Student: One lysine on this target catches my eye, because the starting model has both antibody chains reaching for it. The target is Cas2 2, a CRISPR-associated endoribonuclease, and the binder is an antibody Fv. Here are the sequences.
Target: MVRLVITYDIRKDKIRNKLFRLLERYGAWKQYSVFELEINPVHKVELFHSIADLIEDTDRVRIYDLCERCQGKITELGEVSPDKMQVVI
Starting antibody, heavy and light chains: VH: DVQLVESGGGLVQPGGSRKLSCSASGFTSKYDLRHWVRQAPEKGLEWVAYISFYMNRKYYADTVKGRFTISRDDPKNTLFLQMTSLRSEDTAMYYCVREDDDDDGNINFFWGQGTTLTVSS VL: DIVMTQATSSVPVTPGESVSISCRSSKSVQDSKGNNDLYWFLQRPGQSPQLLIYRASNRISGVPDRFSGSGSGTAFTLTISRLEAEDVGVYYCMQDYETPYTFGAGTKLELK

Predicted structure:
Amino acid sequence: MVRLVITYDIRKDKIRNKLFRLLERYGAWKQYSVFELEINPVHKVELFHSIADLIEDTDRVRIYDLCERCQGKITELGEVSPDKMQVVI
Amino acid sequence: DVQLVESGGGLVQPGGSRKLSCSASGFTSKYDLRHWVRQAPEKGLEWVAYISFYMNRKYYADTVKGRFTISRDDPKNTLFLQMTSLRSEDTAMYYCVREDDDDDGNINFFWGQGTTLTVSS
Amino acid sequence: DIVMTQATSSVPVTPGESVSISCRSSKSVQDSKGNNDLYWFLQRPGQSPQLLIYRASNRISGVPDRFSGSGSGTAFTLTISRLEAEDVGVYYCMQDYETPYTFGAGTKLELK
């Protein structure tokens, strides 16, 4: 299992909505355009393919692998981010 | 199935204001794109506005920019169109529309029955 | 703004015949993945519009197979084979490639 921080800048609204929905299946929304997730290496490859298939060449997605030691050093200031995806109808 | 019911239409004088509402029932998703589409008497369809769930981003047709505001109330499953500075050309049937786009790219549009706005002196 | 053009405003029809309705966009509505952001709606008299075809060629579940969509880029066609009386109404194409979303002016099918 690896921990990822996924950040993105997507131009088209419909693509951004699909990416948000995809990432919610794997992890937790933290703030606008930022997700954190834990994933095994096989699912990581599948996720990267799914992201690449979805986005256009002018979009930006930046992904950071967090080592186990680095995970304990995360600091939040201001409003605390959610730990789990919430479904709103 | 999603059922959509618009309300708030009627007769309004030019320069006036009106707020349209749309209630949804059935299973819906917060990810649905939510639209207003209008149709003037004996005319074609005109897209007016939509709002997304992400940051409540709002998009408008040029013909209504600055005069109309779309908004949503997710706890009540309700969509609004606040209209100001109304003109005779705003006379139309106004439809509430929900666009469902699943993970596989399958798309559907659910339309309400419409509410009629008449802008006349 | 992308202008959607349906050159024919009205087509008189007879049940059983095949009819084609054309739609042209002023700019390509095909995205970088090859999807055509083009939709066909039918509005029967006194009813709200209903979606028939999404992404140029994909039939909505429950829409009869006599409806088919084709085309790409800037030119699109809706074909109705073995037309039935219930198929009369106004057909609109629409693009959602970019805002503002735009409709064609409509093509009315009416019985002769």
């Amino acid at each position: 299992m690896v921990r990822l921080v996924i950040t993105y800048d997507i131009r088209k609204d419909k693509i951004r909505n699909k990416l948000f929905r995809l990432l919610e299946r794997y992890g937790a929304w933290k703030q606008y355009s930022v997700f954190e997730l834990e994933i095994n290496p096989v699912h990581k490859v599948e996720l990267f393919h799914s992201i690449a298939d979805l986005i256009e060449d002018t979009d930006r997605v930046r992904i950071y692998d967090l080592c186990e030691r680095c995970q304990g050093k995360i600091t939040e200031l201001g409003e605390v981010s959610p730990d789990k995806m919430q479904v709103v109808i | 199935d999603v059922q959509l019911v618009e309300s708030g239409g009627g007769l309004v004088q030019p320069g006036g204001s009106r707020k349209l509402s749309c209630s949804a029932s059935g299973f819906t998703s917060k990810y649905d794109l939510r639209h207003w589409v209008r149709q003037a008497p004996e005319k074609g369809l005109e897209w007016v506005a939509y709002i997304s769930f992400y940051m409540n981003r709002k998009y408008y047709a040029d013909t209504v920019k600055g005069r109309f505001t779309i908004s949503r109330d997710d706890p009540k499953n309700t969509l609004f169109l606040q209209m100001t500075s109304l003109r005779s050309e705003d006379t139309a049937m106004y439809y509430c529309v929900r666009e469902d786009d699943d993970d596989d790219g399958n798309i559907n549009f659910f339309w309400g029955q419409g509410t009629t706005l008449t802008v006349s002196s | 703004d992308i202008v959607m053009t349906q050159a024919t405003s009205s087509v008189p029809v007879t049940p059983g015949e095949s009819v084609s309705i054309s739609c042209r966009s002023s700019k390509s509505v095909q995205d970088s993945k090859g999807n055509n952001d083009l939709y066909w709606f039918l509005q029967r008299p006194g009813q709200s519009p209903q979606l028939l075809i999404y992404r140029a060629s994909n039939r909505i579940s429950g829409v009869p197979d006599r409806f088919s969509g084709s085309g790409s880029g800037t030119a699109f066609t809706l074909t109705i084979s073995r037309l039935e009386a219930e198929d009369v109404g106004v057909y609109y194409c629409m693009q959602d490639y970019e805002t503002p979303y735009t409709f064609g002016a409509g093509t009315k099918l009416e019985l002769k």
Which lysine is it, and what surrounds it?

Tutor: It is the target's K14, on a helix. Heavy L33 packs against it, heavy E99 and light D96 form salt bridges with it, and light Y101 adds packing. Around it lie more basic target residues, K12, R16, K18, R21 and R25, with acidic ones, D13, E24 and E56, interspersed. Residues are numbered sequentially along each chain. Both the structures and the outcomes we discuss are computer predictions; no assay stands behind any of them.

Student: Let's begin in the light chain's third loop, CDR-L3. What does Y97→E do?

Tutor: This variant is predicted to improve binding over the starting design, so it becomes the running best. In the old model, light Y97 makes only slight contact with the target's K12. The new glutamate forms a salt bridge with K12, though it also sits near the target's E56, a like charge. The likely reason for the gain is that an acid suits a lysine better than a neutral tyrosine does.

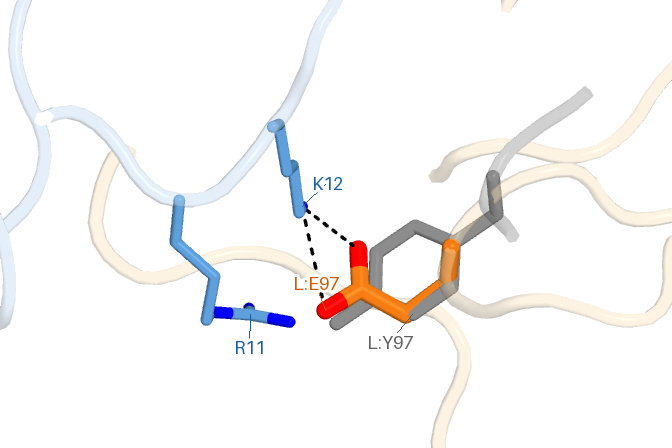
Light Y97→E beside the target's R11 and K12, with the old side chain in gray, the new one in orange and the target in blue. Here and below, any dashes link polar atoms that lie close in one sampled model; some don't hold up in repeat predictions, and the text doesn't count them.

Student: Staying in CDR-L3, what about light Y101→W?

Tutor: It is predicted to be harmless, neither gaining nor losing noticeably, so the running best stays as it is. Light Y101 has only a marginal contact with the target's K14 by now, and the tryptophan has no lasting contact at all. Probably little changes because little was at stake: a larger aromatic ring brings no new partner here.

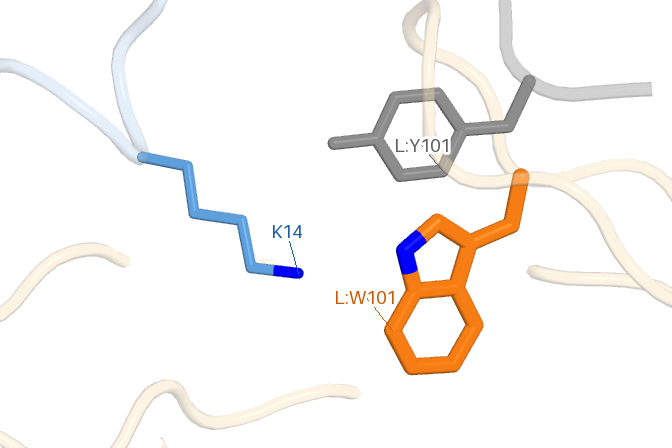
Light Y101→W near the target's K14.

Student: Now the heavy chain's second loop, CDR-H2. How does F53→A fare?

Tutor: It underperforms the running best in silico and is not kept. Heavy F53 packs against the target's N17 and F20. For the alanine variant, the model offers no placement worth trusting, so we can speak only of what is removed. Alanine is much smaller and has no aromatic ring, which plausibly leaves F20 without a good partner.

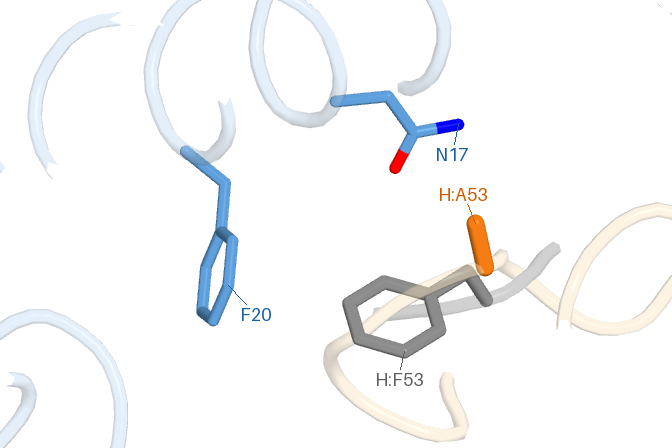
Heavy F53→A facing the target's N17 and F20.

Student: And light D37→N, in CDR-L1? That removes a charge but keeps a similar size.

Tutor: Predicted affinity is essentially unchanged, and the mutation is not carried forward. Light D37 only grazes the target's K12, and N37 has no stable contact. Elsewhere, light S32 gains hydrogen bonds to the target's E56, one of them through its own backbone, while heavy D101 loses some packing on K18. The original contact was slight, which may be why its loss costs so little.

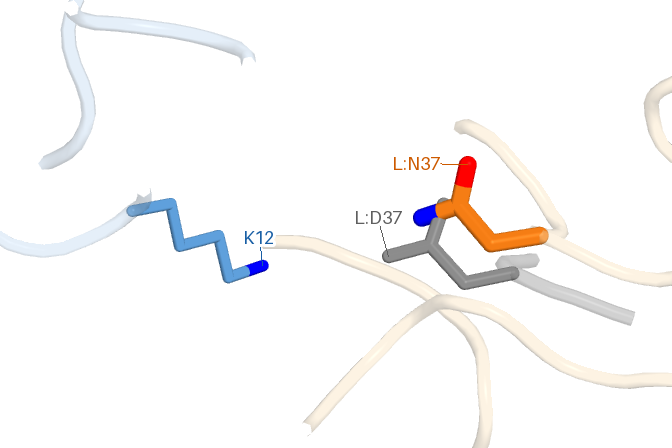
Light D37→N near the target's K12.

Student: Next is a pair: heavy D102→S, in CDR-H3, with light Y39→F, in CDR-L1.

Tutor: Together they are predicted to be strongly harmful, so the running best stands. The contacts don't explain the size of the drop. Heavy D102 touches the target's R21 only lightly, and light Y39 has no lasting target contact. The variant's own pose is too uncertain to interpret. Losing an acid near an arginine could hurt, but with two mutations made at once, neither can be given the blame.

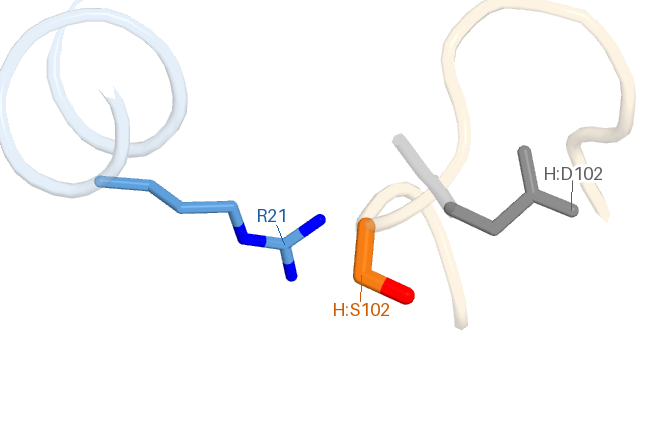
Heavy D102→S near the target's R21, with the variant laid onto the earlier design's pose.

Student: What happens with heavy K30→P, in CDR-H1?

Tutor: This one is expected to reduce affinity, and it is dropped. Heavy K30 forms a salt bridge with the target's E24. No reliable pose comes with the proline variant, but proline has no charge, so it cannot replace that salt bridge. That loss is a reasonable explanation for the decline.

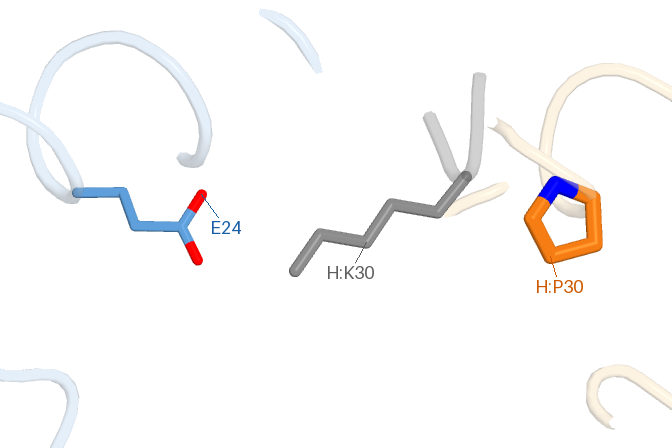
Heavy K30→P near the target's E24, with the variant laid onto the earlier design's pose.

Student: There is a lysine in CDR-L1 too. What does light K33→L do?

Tutor: Predicted affinity falls sharply, and the mutation is rejected. Light K33 uses its side chain to hydrogen-bond to the backbone of the target's A52 and I55, and it packs against D53. Leucine is of useful size but has no polar group, so it cannot make those hydrogen bonds. That probably matters a good deal, although the variant's modelled position is not dependable.

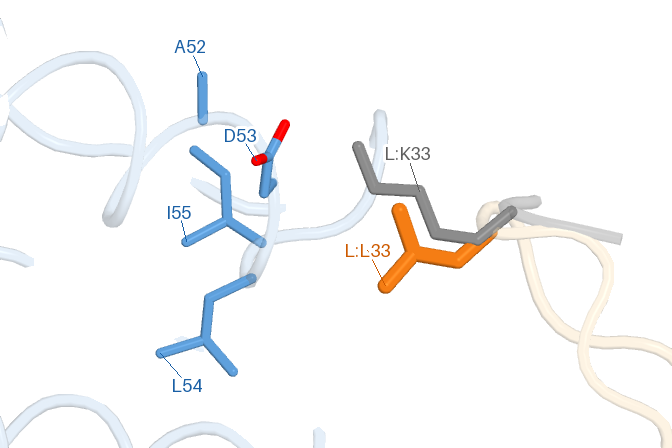
Light K33→L near the target's A52, D53, L54 and I55, with the variant laid onto the earlier design's pose.

Student: Another pair, this time with heavy K30→V in CDR-H1 and light D96→I in CDR-L3.

Tutor: The combination is predicted to be badly harmful, and the running best is unchanged. Heavy K30 pairs with the target's E24, and light D96 pairs with K14, each through a salt bridge. Both replacements are uncharged, so neither salt bridge can form, which fits the large drop. How the damage divides between the two can't be read from this variant, and its pose is not trustworthy either.

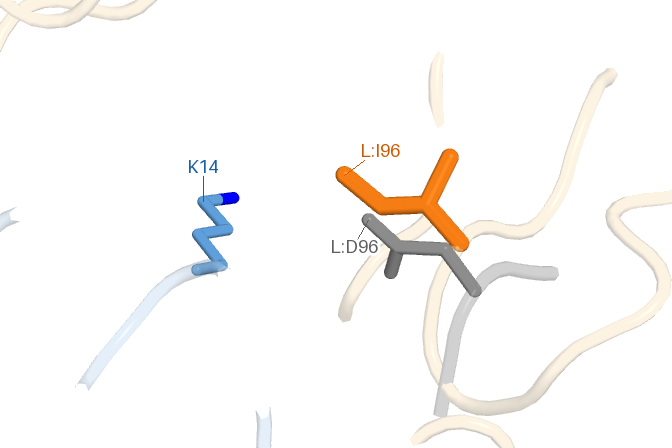
Light D96→I near the target's K14.

Student: What if a charge is reversed instead, as in heavy D103→R in CDR-H3?

Tutor: It underperforms the running best by a wide margin in silico. Heavy D103 forms salt bridges with two target arginines, R21 and R25. An arginine in its place puts positive charge near positive charge, so attraction likely turns into repulsion. The model cannot say with any confidence where the new side chain would go. The aspartate stays.

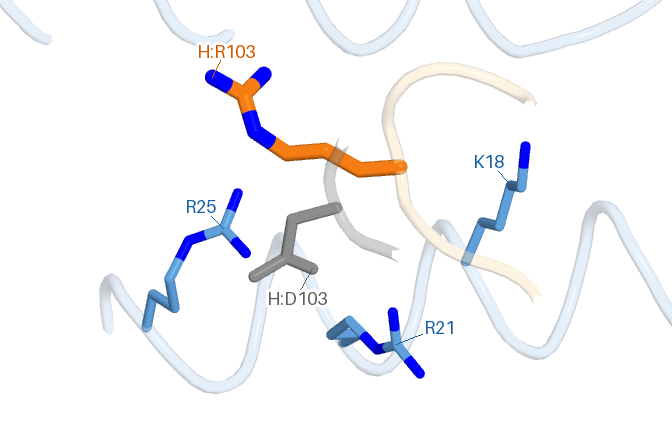
Heavy D103→R near the target's K18, R21 and R25, with the variant laid onto the earlier design's pose.

Student: Heavy Y31→H, in CDR-H1, swaps one ring for another. Is that tolerated?

Tutor: It is predicted to impair binding, so tyrosine remains. Heavy Y31 packs on the target's R21 and hydrogen-bonds to E24. Histidine is also aromatic and polar, but its ring is smaller, and it may not cover the same surface while reaching the same partner. That is tentative, since the histidine variant has no firm pose.

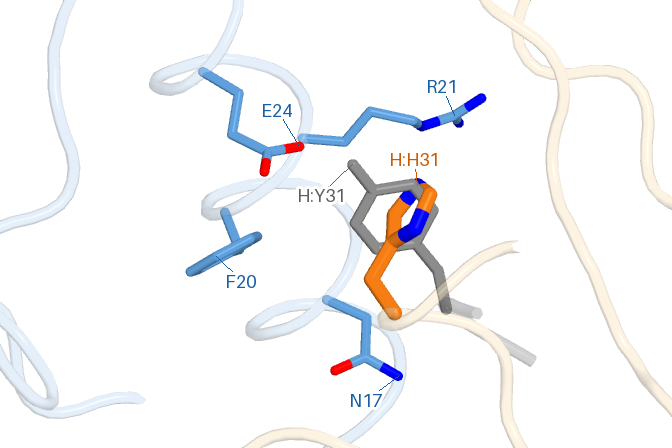
Heavy Y31→H near the target's N17, F20, R21 and E24.

Student: Two light-chain mutations in CDR-L1 now: S32→G and Y39→I.

Tutor: The pair is predicted to make no real difference, and it isn't adopted. Light S32 has only light contact with the target's E56 and D57. G32 hydrogen-bonds to E56 through its backbone, something that doesn't need a side chain. Residue 39 has no lasting target contact as either tyrosine or isoleucine. With so little side-chain contact to lose, a neutral result seems reasonable.

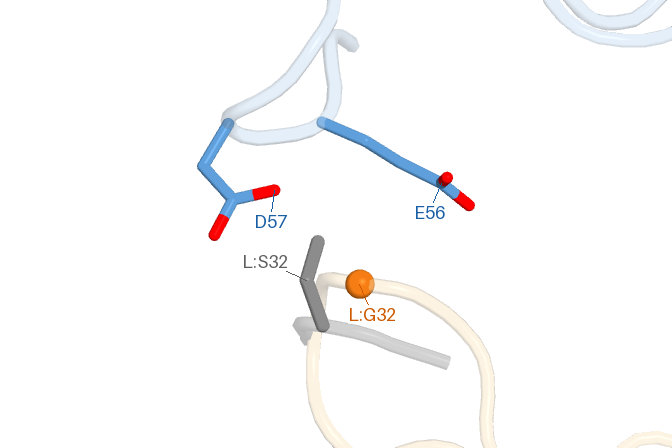
Light S32→G near the target's E56 and D57.

Student: And this heavy-chain pair, F53→W in CDR-H2 with D101→Q in CDR-H3?

Tutor: Predicted affinity holds level, so the running best is retained. W53 still packs on the target's F20 but loses N17. Q101 exchanges a salt bridge with K18 for a hydrogen bond, keeping its packing there and its backbone hydrogen bond to R21. Heavy R57 also gains packing and a salt bridge with D13. An aromatic ring and a polar group both survive, which may be why the pair balances out, though their separate effects remain hidden.

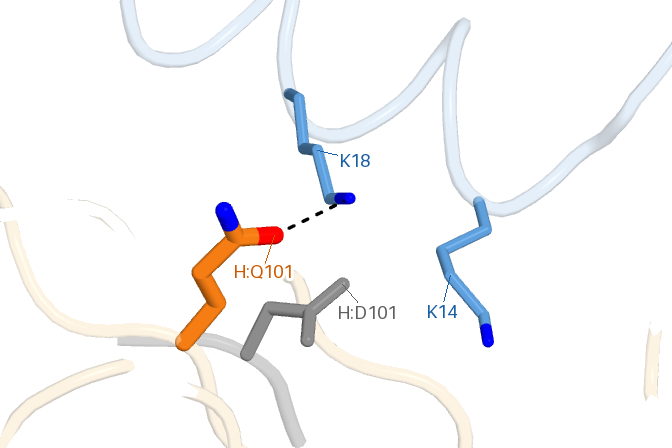
Heavy D101→Q near the target's K14 and K18.

Student: Back to light D96 in CDR-L3, changed alone this time: D96→Y.

Tutor: It is expected to reduce affinity greatly, and aspartate is kept. Light D96 holds a salt bridge with the target's K14. Tyrosine is aromatic and polar but does not normally carry the negative charge that a salt bridge needs. The new pose is unreliable, yet this variant does isolate the position: changing D96 this way is enough for a large predicted loss.

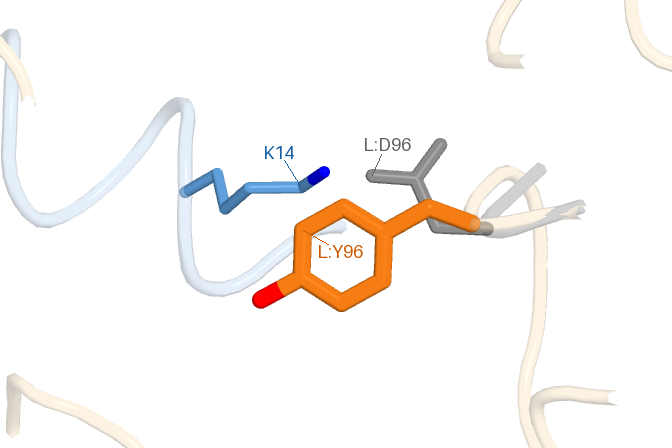
Light D96→Y near the target's K14, with the variant laid onto the earlier design's pose.

Student: Heavy Y54 in CDR-H2 has several partners. What does Y54→D do?

Tutor: It outperforms the running best in silico and replaces it. Heavy Y54 packs on the target's R16 and Y32 and hydrogen-bonds to S33. D54 gives those up for a salt bridge with R16 and packing on F20. Nearby, heavy Y50 gains a hydrogen bond to N17, as does the backbone of heavy F53, while heavy L33 loses its packing on K14 and heavy M55 its packing on Y32. Negative charge opposite R16 is the likeliest benefit.

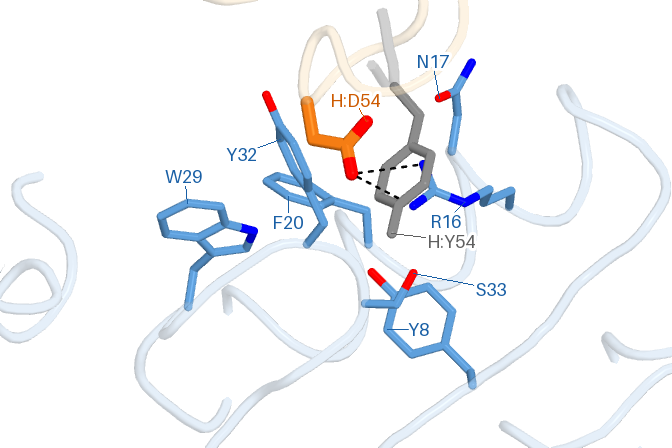
Heavy Y54→D near the target's Y8, R16, N17, F20, W29, Y32 and S33.

Student: With D54 in place, is heavy Y31→H in CDR-H1 worth another look?

Tutor: The answer repeats: it is predicted to be harmful, and the running best holds. Heavy Y31 now packs on the target's F20 and E24 and hydrogen-bonds to E24. H31 loses all of that, keeping just a faint contact with M85. The smaller ring again seems a poor substitute, now against a different background.

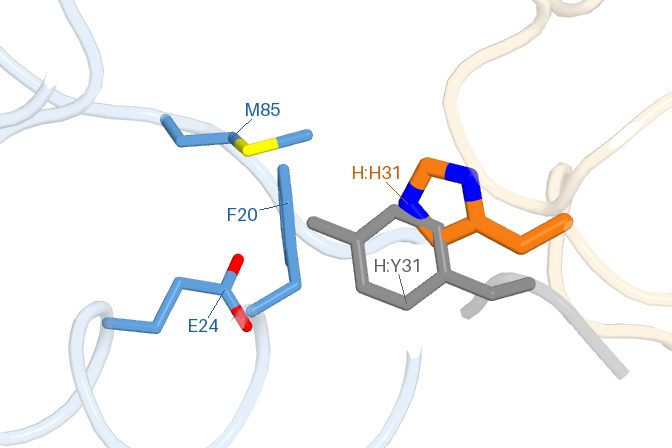
Heavy Y31→H near the target's F20, E24 and M85.

Student: Heavy Y50→F, in CDR-H2, removes just a hydroxyl. Does that matter?

Tutor: Yes, predicted affinity falls, and the mutation is not kept. Heavy Y50 hydrogen-bonds to the target's D13 and N17 and packs on D13. F50 keeps the packing but loses both hydrogen bonds. Some contacts appear elsewhere, including heavy L33 packing on K14, but they evidently don't compensate. The missing polar group is the simplest explanation.

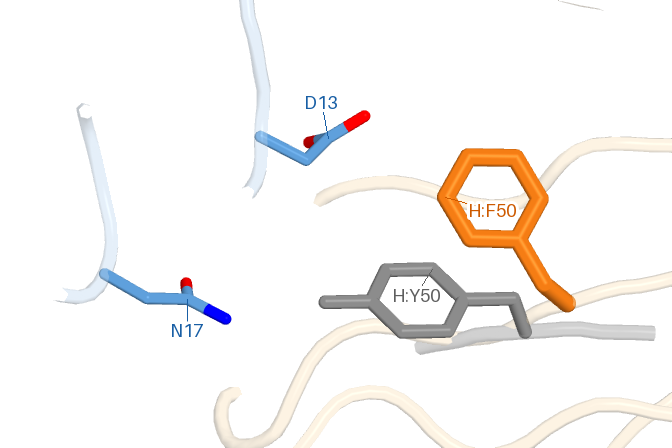
Heavy Y50→F near the target's D13 and N17.

Student: One more heavy-chain pair: F27→L in CDR-H1 and S52→N in CDR-H2.

Tutor: Together they are predicted to be helpful, and this variant becomes the running best. Heavy S52 only skims the target's D13, R16 and N17, whereas N52 hydrogen-bonds to D13 and N17 and packs on D13. Residue 27 has no lasting target contact before or after. Asparagine's larger polar side chain may therefore account for the gain, but the mutations were not tested apart, so F27→L could contribute too.

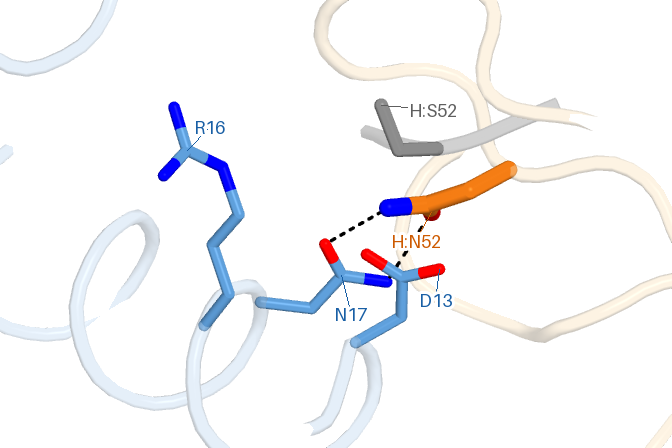
Heavy S52→N near the target's D13, R16 and N17.

Student: So where does the design end up?

Tutor: That last variant is the overall best, with a large predicted improvement over the start. It carries light Y97→E and heavy Y54→D, F27→L and S52→N. Its modelled interface earns only moderate confidence.
Final antibody, heavy and light chains: VH: DVQLVESGGGLVQPGGSRKLSCSASGLTSKYDLRHWVRQAPEKGLEWVAYINFDMNRKYYADTVKGRFTISRDDPKNTLFLQMTSLRSEDTAMYYCVREDDDDDGNINFFWGQGTTLTVSS VL: DIVMTQATSSVPVTPGESVSISCRSSKSVQDSKGNNDLYWFLQRPGQSPQLLIYRASNRISGVPDRFSGSGSGTAFTLTISRLEAEDVGVYYCMQDEETPYTFGAGTKLELK

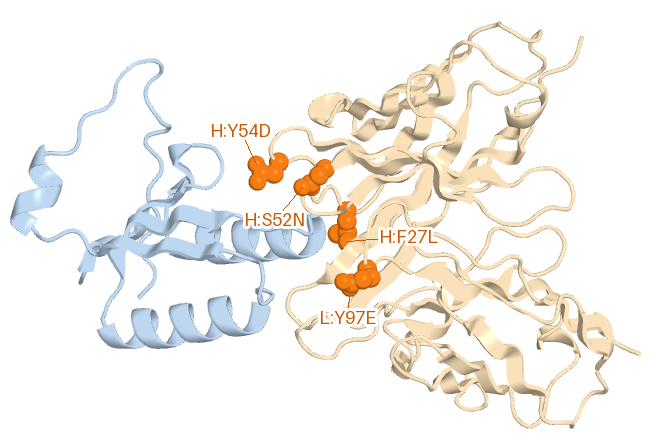
The whole final complex, with the target in pale blue, the binder in pale orange and the side chains that differ from the start as orange spheres.

Student: What does this target want from a binder, then?

Tutor: Above all, the predictions favor acids facing its basic residues. Light D96 opposite K14 and heavy D103 opposite R21 and R25 look essential; light E97 near K12 and heavy D54 opposite R16 are predicted gains. Acid isn't needed everywhere, though: light D37→N is harmless, and heavy D101→Q is tolerated alongside F53→W.

Where the target is acidic or offers its backbone, the predictions favor other groups. Heavy K30 should keep its positive charge for E24, and light K33 its hydrogen-bonding side chain for the backbone of A52 and I55. Heavy Y50 needs its hydroxyl as well as its ring near D13, and N52 looks useful there, with the doubt that F27→L came with it.

Around F20, they favor aromatic rings: tyrosine at heavy 31, where histidine fails twice, and phenylalanine at heavy 53, where alanine is worse and tryptophan is tolerated in its pair.

What to avoid is putting positive charge beside R21 and R25, or uncharged side chains where a salt bridge does the work. Light 101 and light 32 seem more forgiving. Heavy 102 and light 39 remain unclear: their joint change is very harmful, yet light Y39→I is tolerated alongside S32→G.